User: My target is a bacterial DUF4440 domain-containing protein: MSATSCLVAFLACAHPAIKADNVEIQILDLEHQRQQAQLSGDWQTIAQLNAPDFTEIAGTGLIRTGAQNAEAMRSGVLKFDKVDYSDQEVRLYGNVAIVTGIGHRSGSFGGSAFEQRFRYTRIYARQEGGWRVVFAQTTRIEAPTP

The starting minibinder is: MSRRERRERRERRERRKMQKLMERLLKLLDKVEEAKEKSGGKDPPVRSVIELSLYMISYALDFLLDHADQFNDEQREMFDELIRRVRKLQR

Modelled complex:
Amino acid sequence: MSATSCLVAFLACAHPAIKADNVEIQILDLEHQRQQAQLSGDWQTIAQLNAPDFTEIAGTGLIRTGAQNAEAMRSGVLKFDKVDYSDQEVRLYGNVAIVTGIGHRSGSFGGSAFEQRFRYTRIYARQEGGWRVVFAQTTRIEAPTP
Amino acid sequence: MSRRERRERRERRERRKMQKLMERLLKLLDKVEEAKEKSGGKDPPVRSVIELSLYMISYALDFLLDHADQFNDEQREMFDELIRRVRKLQR
């Protein structure tokens, strides 16, 4: 067993704050993976990032499922040209992580172009095999008026 | 033609596209409601088509919301009707 492996295990046990920082880094990495998957049309990664019972509350107040979102991407009905998540903050509550941030997305839906700017909340829960998204909600925000 | 006039013409063209999309969504929603009423929505292939159709309508409404400031009164009513009917079917 390498000395590096022993040191990492020791630090994880002795320093809870280092543990929490590692989870925050994991969550932000998952956010980045989602961004890249949306840009590339990788619906399989999106489906894997979501819990089986994932639901989202859309800006209209309607409820949608992760399976339906992945299918819209798989079918080509939903395509993204721009996906940018920024100003992200992560709050950890045991086996739950709450992410908030700003989203800028554009693309096409059913052949119609769109562009959106929104504040979002995405909630991860620790499940067997890792962290998965269990909820999301978006609130539309307007671009600054010149 | 001025830049302002080009912008207004583009916006009018986009409103016409939104009108046609709303009309298509209303027709699709009529078919979804009929299919759900006829079968009860319990047949797995029919249930899958109903759920995907509702999702597609819901997602289209999300994108239409970005243009809500440009809706005339008729389009506002069509949009609100679509929202209400989809919400009812998802219960």

How does it sit?

Reply: Every structure and outcome here is a computed prediction, not a measurement. The binder's second helix lies across the target's Arg64, Gln68, Phe109 and Phe114, with binder Asp62 and Asp66 forming salt bridges to target Arg64 and Arg140. The third helix covers the target's Thr60 and Leu62.

User: The first step changes the binder's alanine 60 to tryptophan and aspartate 62 to glutamine. What happens?

Reply: It ranks lower. Trp60 adds contact with target Ser112, but neutral Gln62 trades the salt bridge to target Arg64 for backbone hydrogen bonds, possibly a poor exchange.

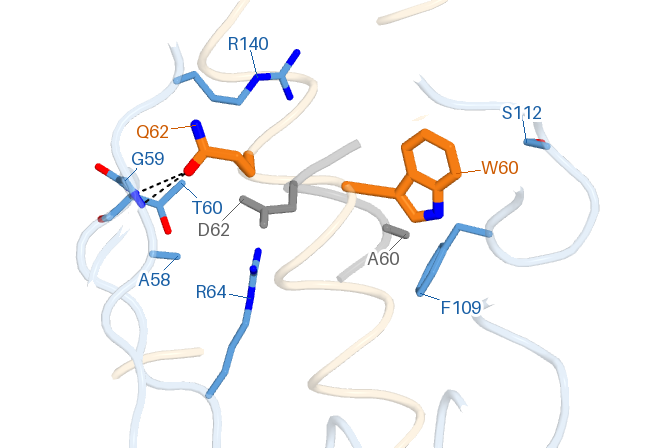
Positions 60 and 62 near target Arg64 and Phe109, with old side chains gray, new ones orange and target residues blue. These views use one predicted model apiece and draw its polar contacts as dashes; the text follows the consensus of the predictions, so the two can differ.

User: Glutamate 51 to methionine, serine 53 to threonine and aspartate 66 to glycine?

Reply: The rank is about the same. Met51 keeps a backbone hydrogen bond to target Gln68, and Thr53 makes no lasting contact. Gly66 gives up the bridge to target Arg140, which may be dispensable.

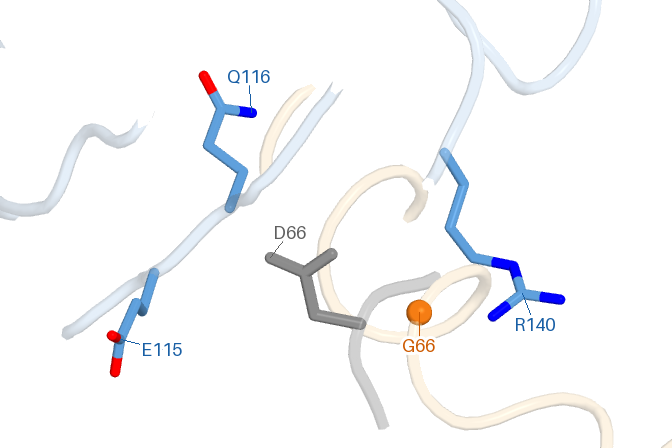
Aspartate 66 to glycine, beside target Arg140.

User: Glutamate 51 to leucine, alanine 60 to glycine and valine 86 to lysine?

Reply: This ranks lower, with no reliable placement. The original residues touch the target's Gln68, Phe109 and Leu62 respectively, but the cause is unresolved.

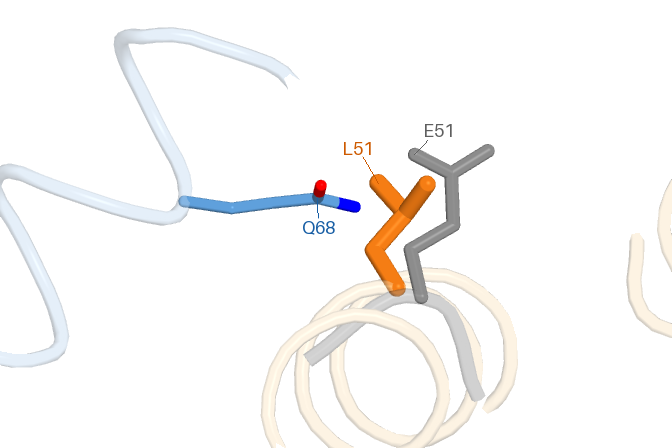
Glutamate 51 to leucine near target Gln68, overlaid on the earlier pose.

User: Tyrosine 55 to valine and phenylalanine 63 to glutamine?

Reply: That ranks far higher and becomes the best design so far. Tyr55 lay against target Arg64, Gln68, Asn69 and Ala72; valine keeps only Gln68, while binder Tyr59 takes over the hydrogen bond to Asn69. Gln63 still touches target Phe114. Removing bulky rings may let the helix settle, though neither change is tested alone.

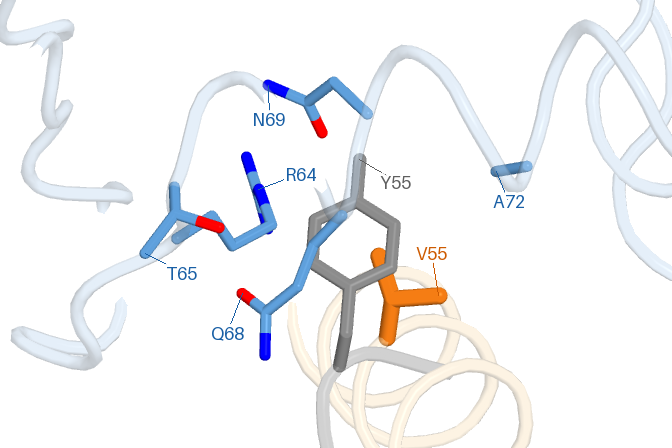
Tyrosine 55 to valine, near target Gln68 and Asn69.

User: From there, glutamate 51 to aspartate, tyrosine 59 to phenylalanine and glutamine 90 to phenylalanine?

Reply: It ranks far lower. The binder loses hydrogen bonds at each position, to target Gln68, Asn69 and the Ile63 backbone respectively. Aspartate is shorter and phenylalanine has no polar side-chain group, so those losses may add up.

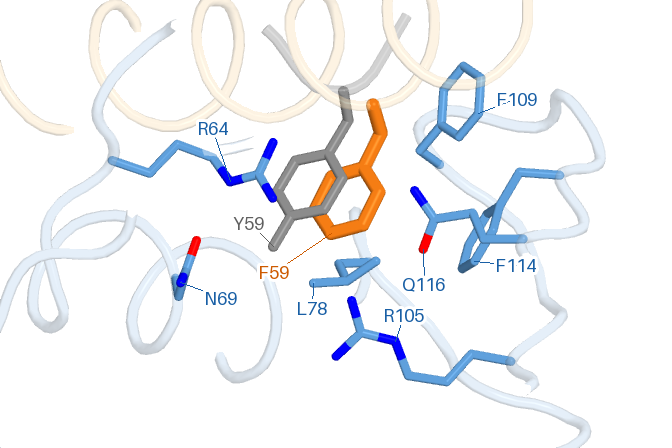
Tyrosine 59 to phenylalanine, near target Asn69 and Phe109.

User: Valine 55 to alanine, aspartate 66 to glutamate and valine 86 to proline?

Reply: The result ranks lower. All keep their partners, although binder Met56 leaves target Val77. Proline may strain the third helix.

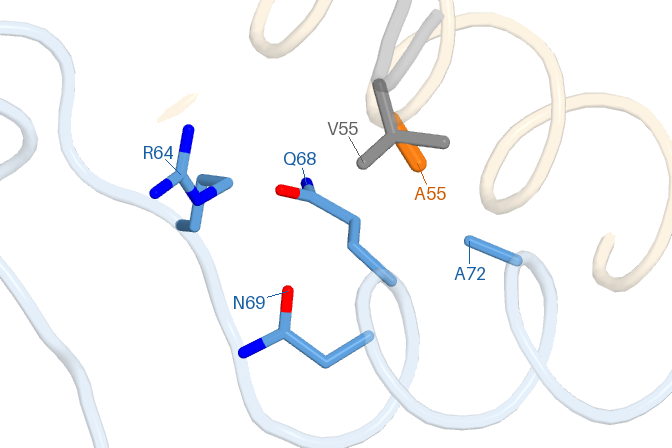
Valine 55 to alanine, beside target Gln68.

User: Leucine 21 to glutamate, valine 55 to glycine and alanine 68 to isoleucine?

Reply: This ranks higher and is now the best design so far. Binder positions 21 and 68 make no lasting target contact. Gly55 only grazes target Arg64 and Gln68, while binder Glu51 gains a hydrogen bond to target Thr65. Extra room at 55 may help, but the other changes could contribute.

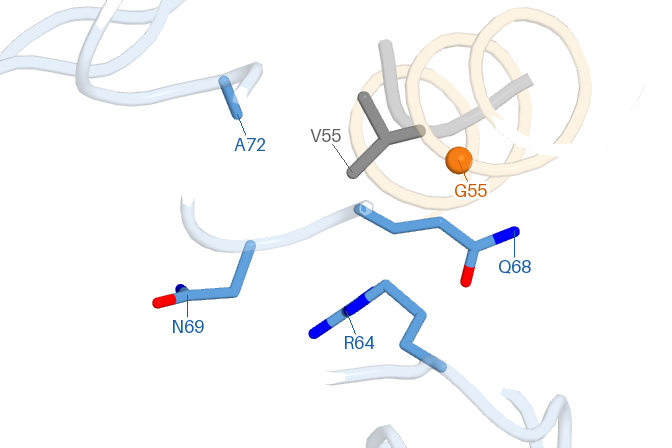
Valine 55 to glycine, near target Arg64 and Gln68.

User: Tyrosine 59 to histidine, leucine 61 to methionine and glutamine 90 to leucine?

Reply: It ranks far lower, and its position is uncertain. Histidine may poorly replace Tyr59 against target Leu78 and Phe109, and leucine cannot reproduce Gln90's side-chain hydrogen bond.

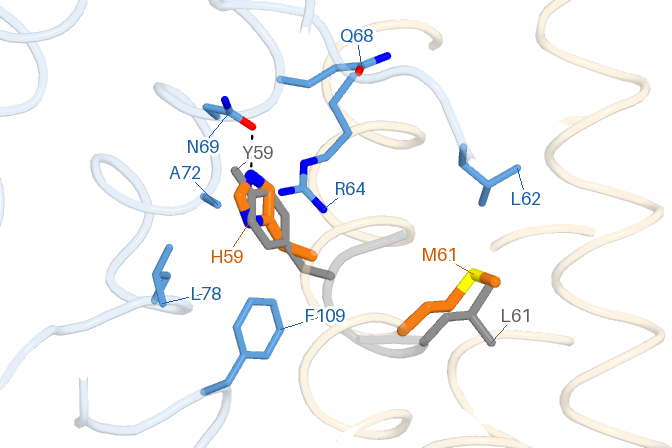
Tyrosine 59 to histidine and leucine 61 to methionine, near target Leu62 and Phe109.

User: Methionine 18 to isoleucine, methionine 56 to phenylalanine and tyrosine 59 to isoleucine?

Reply: The rank holds roughly level. Ile18 stays off the interface, and Phe56 covers the same patch as methionine. Ile59 keeps target Arg64 and Phe109 without bonding to Asn69, so that bond appears optional.

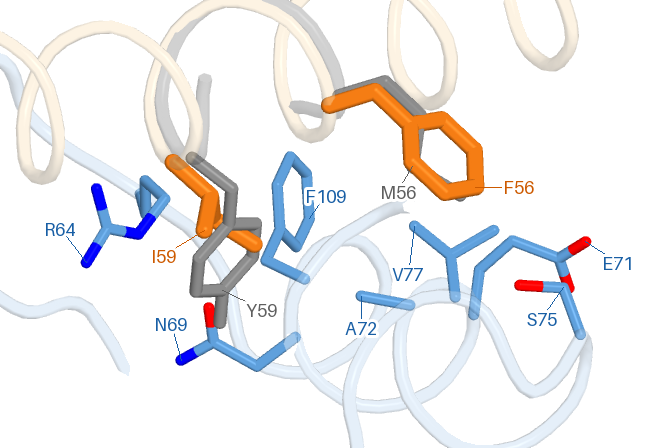
Methionine 56 to phenylalanine and tyrosine 59 to isoleucine, near target Val77 and Phe109.

User: Serine 58 to methionine and leucine 61 to serine?

Reply: That ranks far lower. Met58 loses serine's hydrogen bond to target Arg64, and the binder shifts, perhaps to fit the longer side chain. Position 61 remains at the margin.

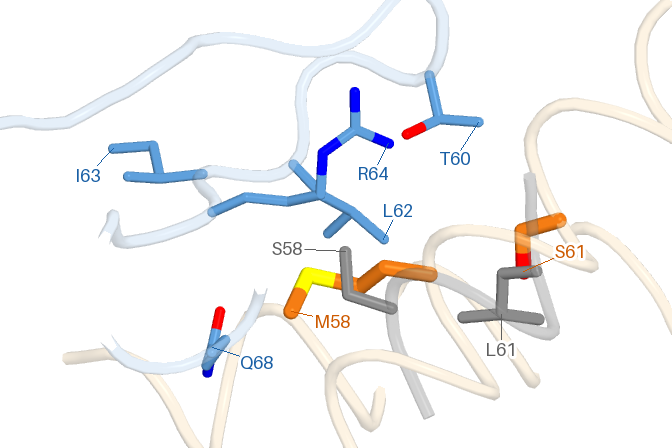
Serine 58 to methionine and leucine 61 to serine, near target Leu62 and Arg64.

User: Leucine 52 to serine, methionine 56 to phenylalanine and aspartate 66 to glutamate?

Reply: The rank hardly moves. Ser52 and Phe56 withdraw from target Glu71, while the longer Glu66 keeps the bridge to target Arg140 and reaches Gln116. Gains and losses may cancel.

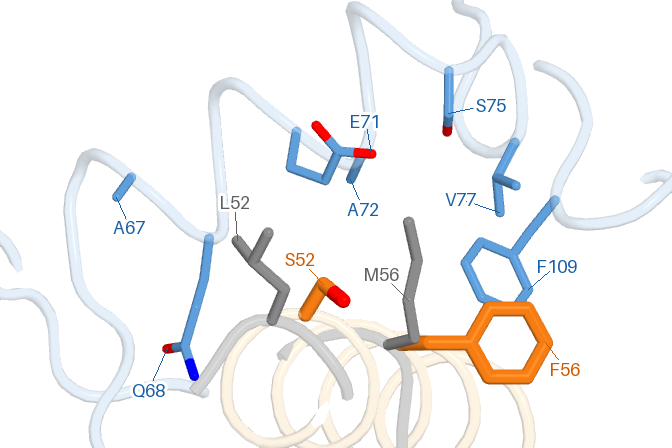
Leucine 52 to serine and methionine 56 to phenylalanine, near target Glu71 and Val77.

User: Aspartate 62 to leucine and glutamine 90 to methionine?

Reply: This ranks far lower, without a dependable pose. Nonpolar replacements cannot supply the salt bridge to target Arg64 or the hydrogen bond to its Ile63 backbone; either could matter.

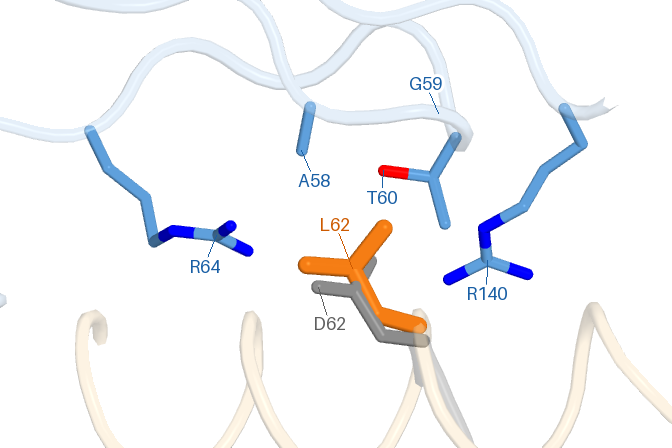
Aspartate 62 to leucine near target Arg64, overlaid on the earlier pose.

User: Glutamate 51 to glutamine, glycine 55 to valine and tyrosine 59 to isoleucine?

Reply: It ranks far lower. Gln51 lacks the bond to target Thr65, Val55 meets target Gln68, and Ile59 loses target Arg64. Since isoleucine was tolerated earlier, the combination looks responsible.

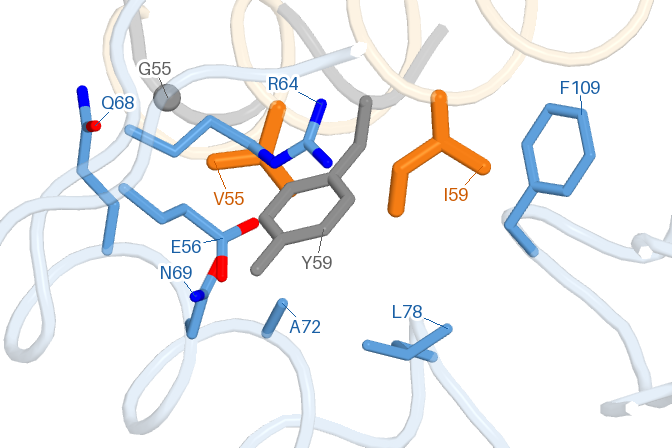
Glycine 55 to valine and tyrosine 59 to isoleucine, near target Arg64 and Gln68.

User: Serine 58 to threonine, leucine 61 to glutamate and valine 86 to alanine?

Reply: The design ranks lower. Thr58 preserves the bond to target Arg64, and Glu61 stays peripheral. With Ala86 smaller and binder Ile83 leaving target Leu62, thinner hydrophobic cover may be the cost.

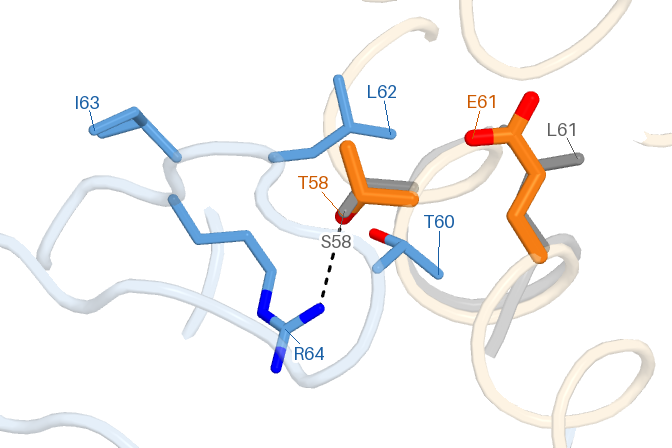
Serine 58 to threonine and leucine 61 to glutamate, near target Leu62 and Arg64.

User: Lysine 17 to proline, glutamate 51 to valine and methionine 56 to aspartate?

Reply: That ranks lower. Val51 loses the hydrogen bonds, and Asp56 abandons target Glu71, Ala72 and Val77, a patch probably unsuited to negative charge. Pro17 may also disturb the first helix.

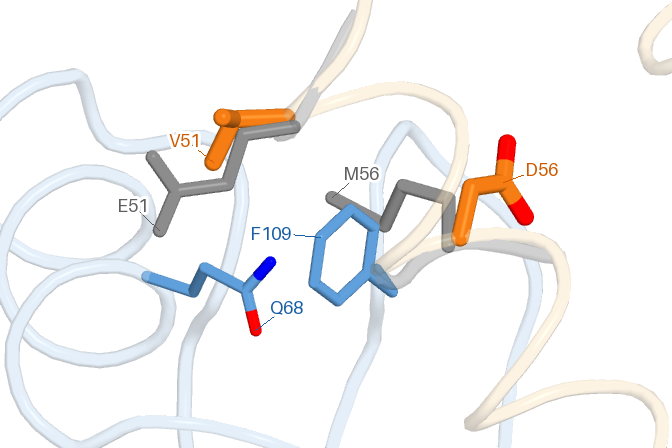
Glutamate 51 to valine and methionine 56 to aspartate near target Gln68 and Phe109, with the old binder overlaid on the new pose.

User: Tyrosine 59 to arginine, aspartate 62 to alanine and arginine 87 to valine?

Reply: It ranks far lower, and no trustworthy arrangement emerges. Ala62 removes the acid that paired with target Arg64, while Arg59 could repel that arginine. Binder Arg87 had only marginal contact.

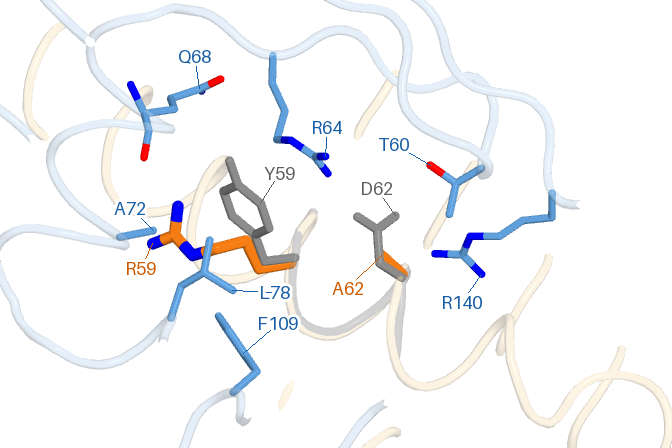
Tyrosine 59 to arginine and aspartate 62 to alanine near target Arg64, overlaid on the earlier pose.

User: Tyrosine 59 to isoleucine, glutamine 63 to isoleucine and aspartate 66 to glycine?

Reply: This ranks higher, becoming the best design so far. Ile59 holds target Arg64 and Phe109, and Ile63 replaces a polar group against target Phe109 and Phe114, plausibly a better hydrophobic match. Gly66 releases target Arg140, which binder Asp69 now bridges. The credit cannot be divided.

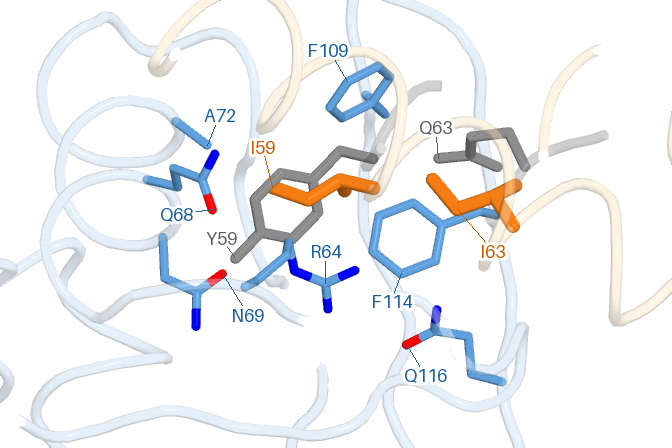
Tyrosine 59 and glutamine 63 to isoleucine, near target Phe109 and Phe114.

User: Glycine 55 to alanine, leucine 65 to lysine and aspartate 69 to glutamate?

Reply: The result ranks far lower. Ala55 meets target Gln68. Lys65 bonds to the target's Gly59 backbone, but both it and Glu69 lose target Arg140. The broken salt bridge and added positive charge are plausible causes.

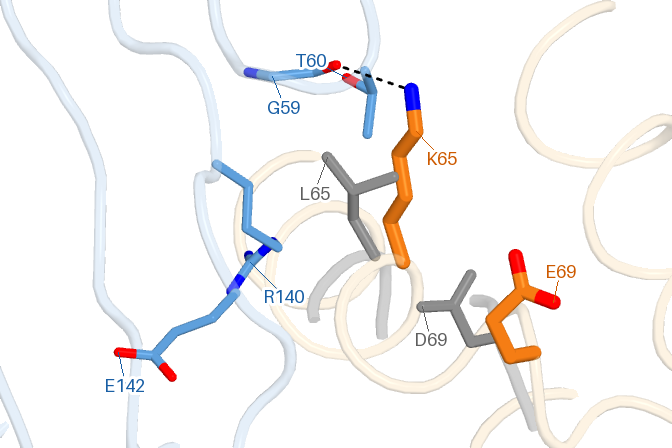
Leucine 65 to lysine and aspartate 69 to glutamate, near target Gly59 and Arg140.

User: Alanine 60 to proline, leucine 61 to phenylalanine and aspartate 62 to lysine?

Reply: It ranks far lower, with no convincing placement. Proline could kink the binding helix, and lysine reverses the charge that paired with target Arg64.

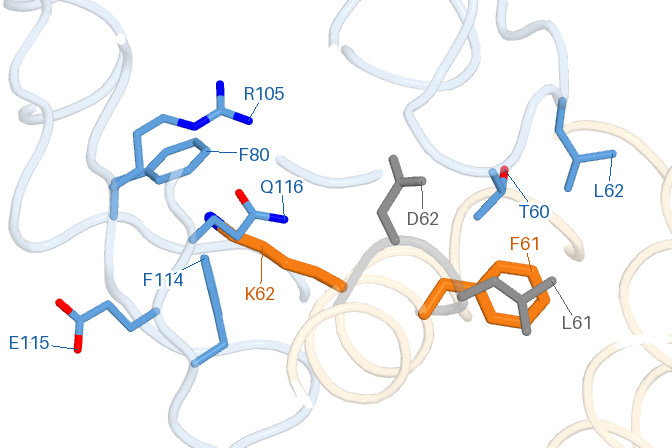
Leucine 61 to phenylalanine and aspartate 62 to lysine near target Thr60 and Phe114, overlaid on the earlier pose.

User: Which design is best overall?

Reply: The one carrying Glu21, Gly55, Ile59, Ile63, Gly66 and Ile68 ranks far higher than the start, with a confidently predicted interface: MSRRERRERRERRERRKMQKEMERLLKLLDKVEEAKEKSGGKDPPVRSVIELSLGMISIALDILLGHIDQFNDEQREMFDELIRRVRKLQR

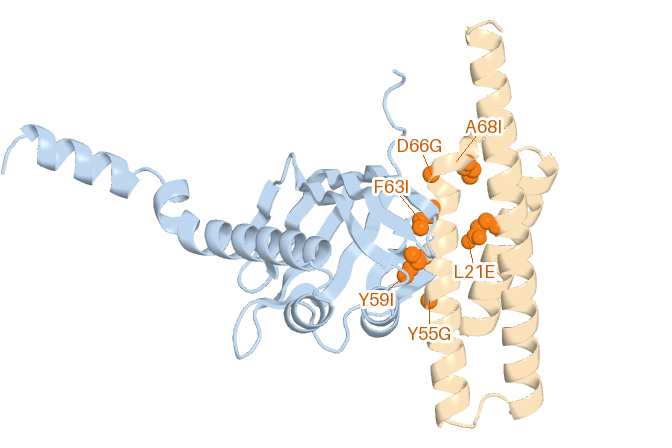
The final complex, with the target pale blue, the binder pale orange and changed side chains as orange spheres.

User: What does this target want from a binder?

Reply: The predictions favor acidic Asp62 and a small hydrogen-bonding residue at 58, both facing target Arg64. They favor hydrophobic side chains at binder positions 56, 59 and 63 along the target's Val77, Phe109 and Phe114, with little bulk at 55. Binder Leu65 and Asp69 attend to target Arg140, Ile83 and Val86 cover target Leu62, and Glu51 and Gln90 add hydrogen bonds at the edges.

They disfavor losing the acid at 62, charge at 56 or 59, nonpolar residues at 90, and proline within the helices. Because changes always come in groups, each of these preferences remains an inference.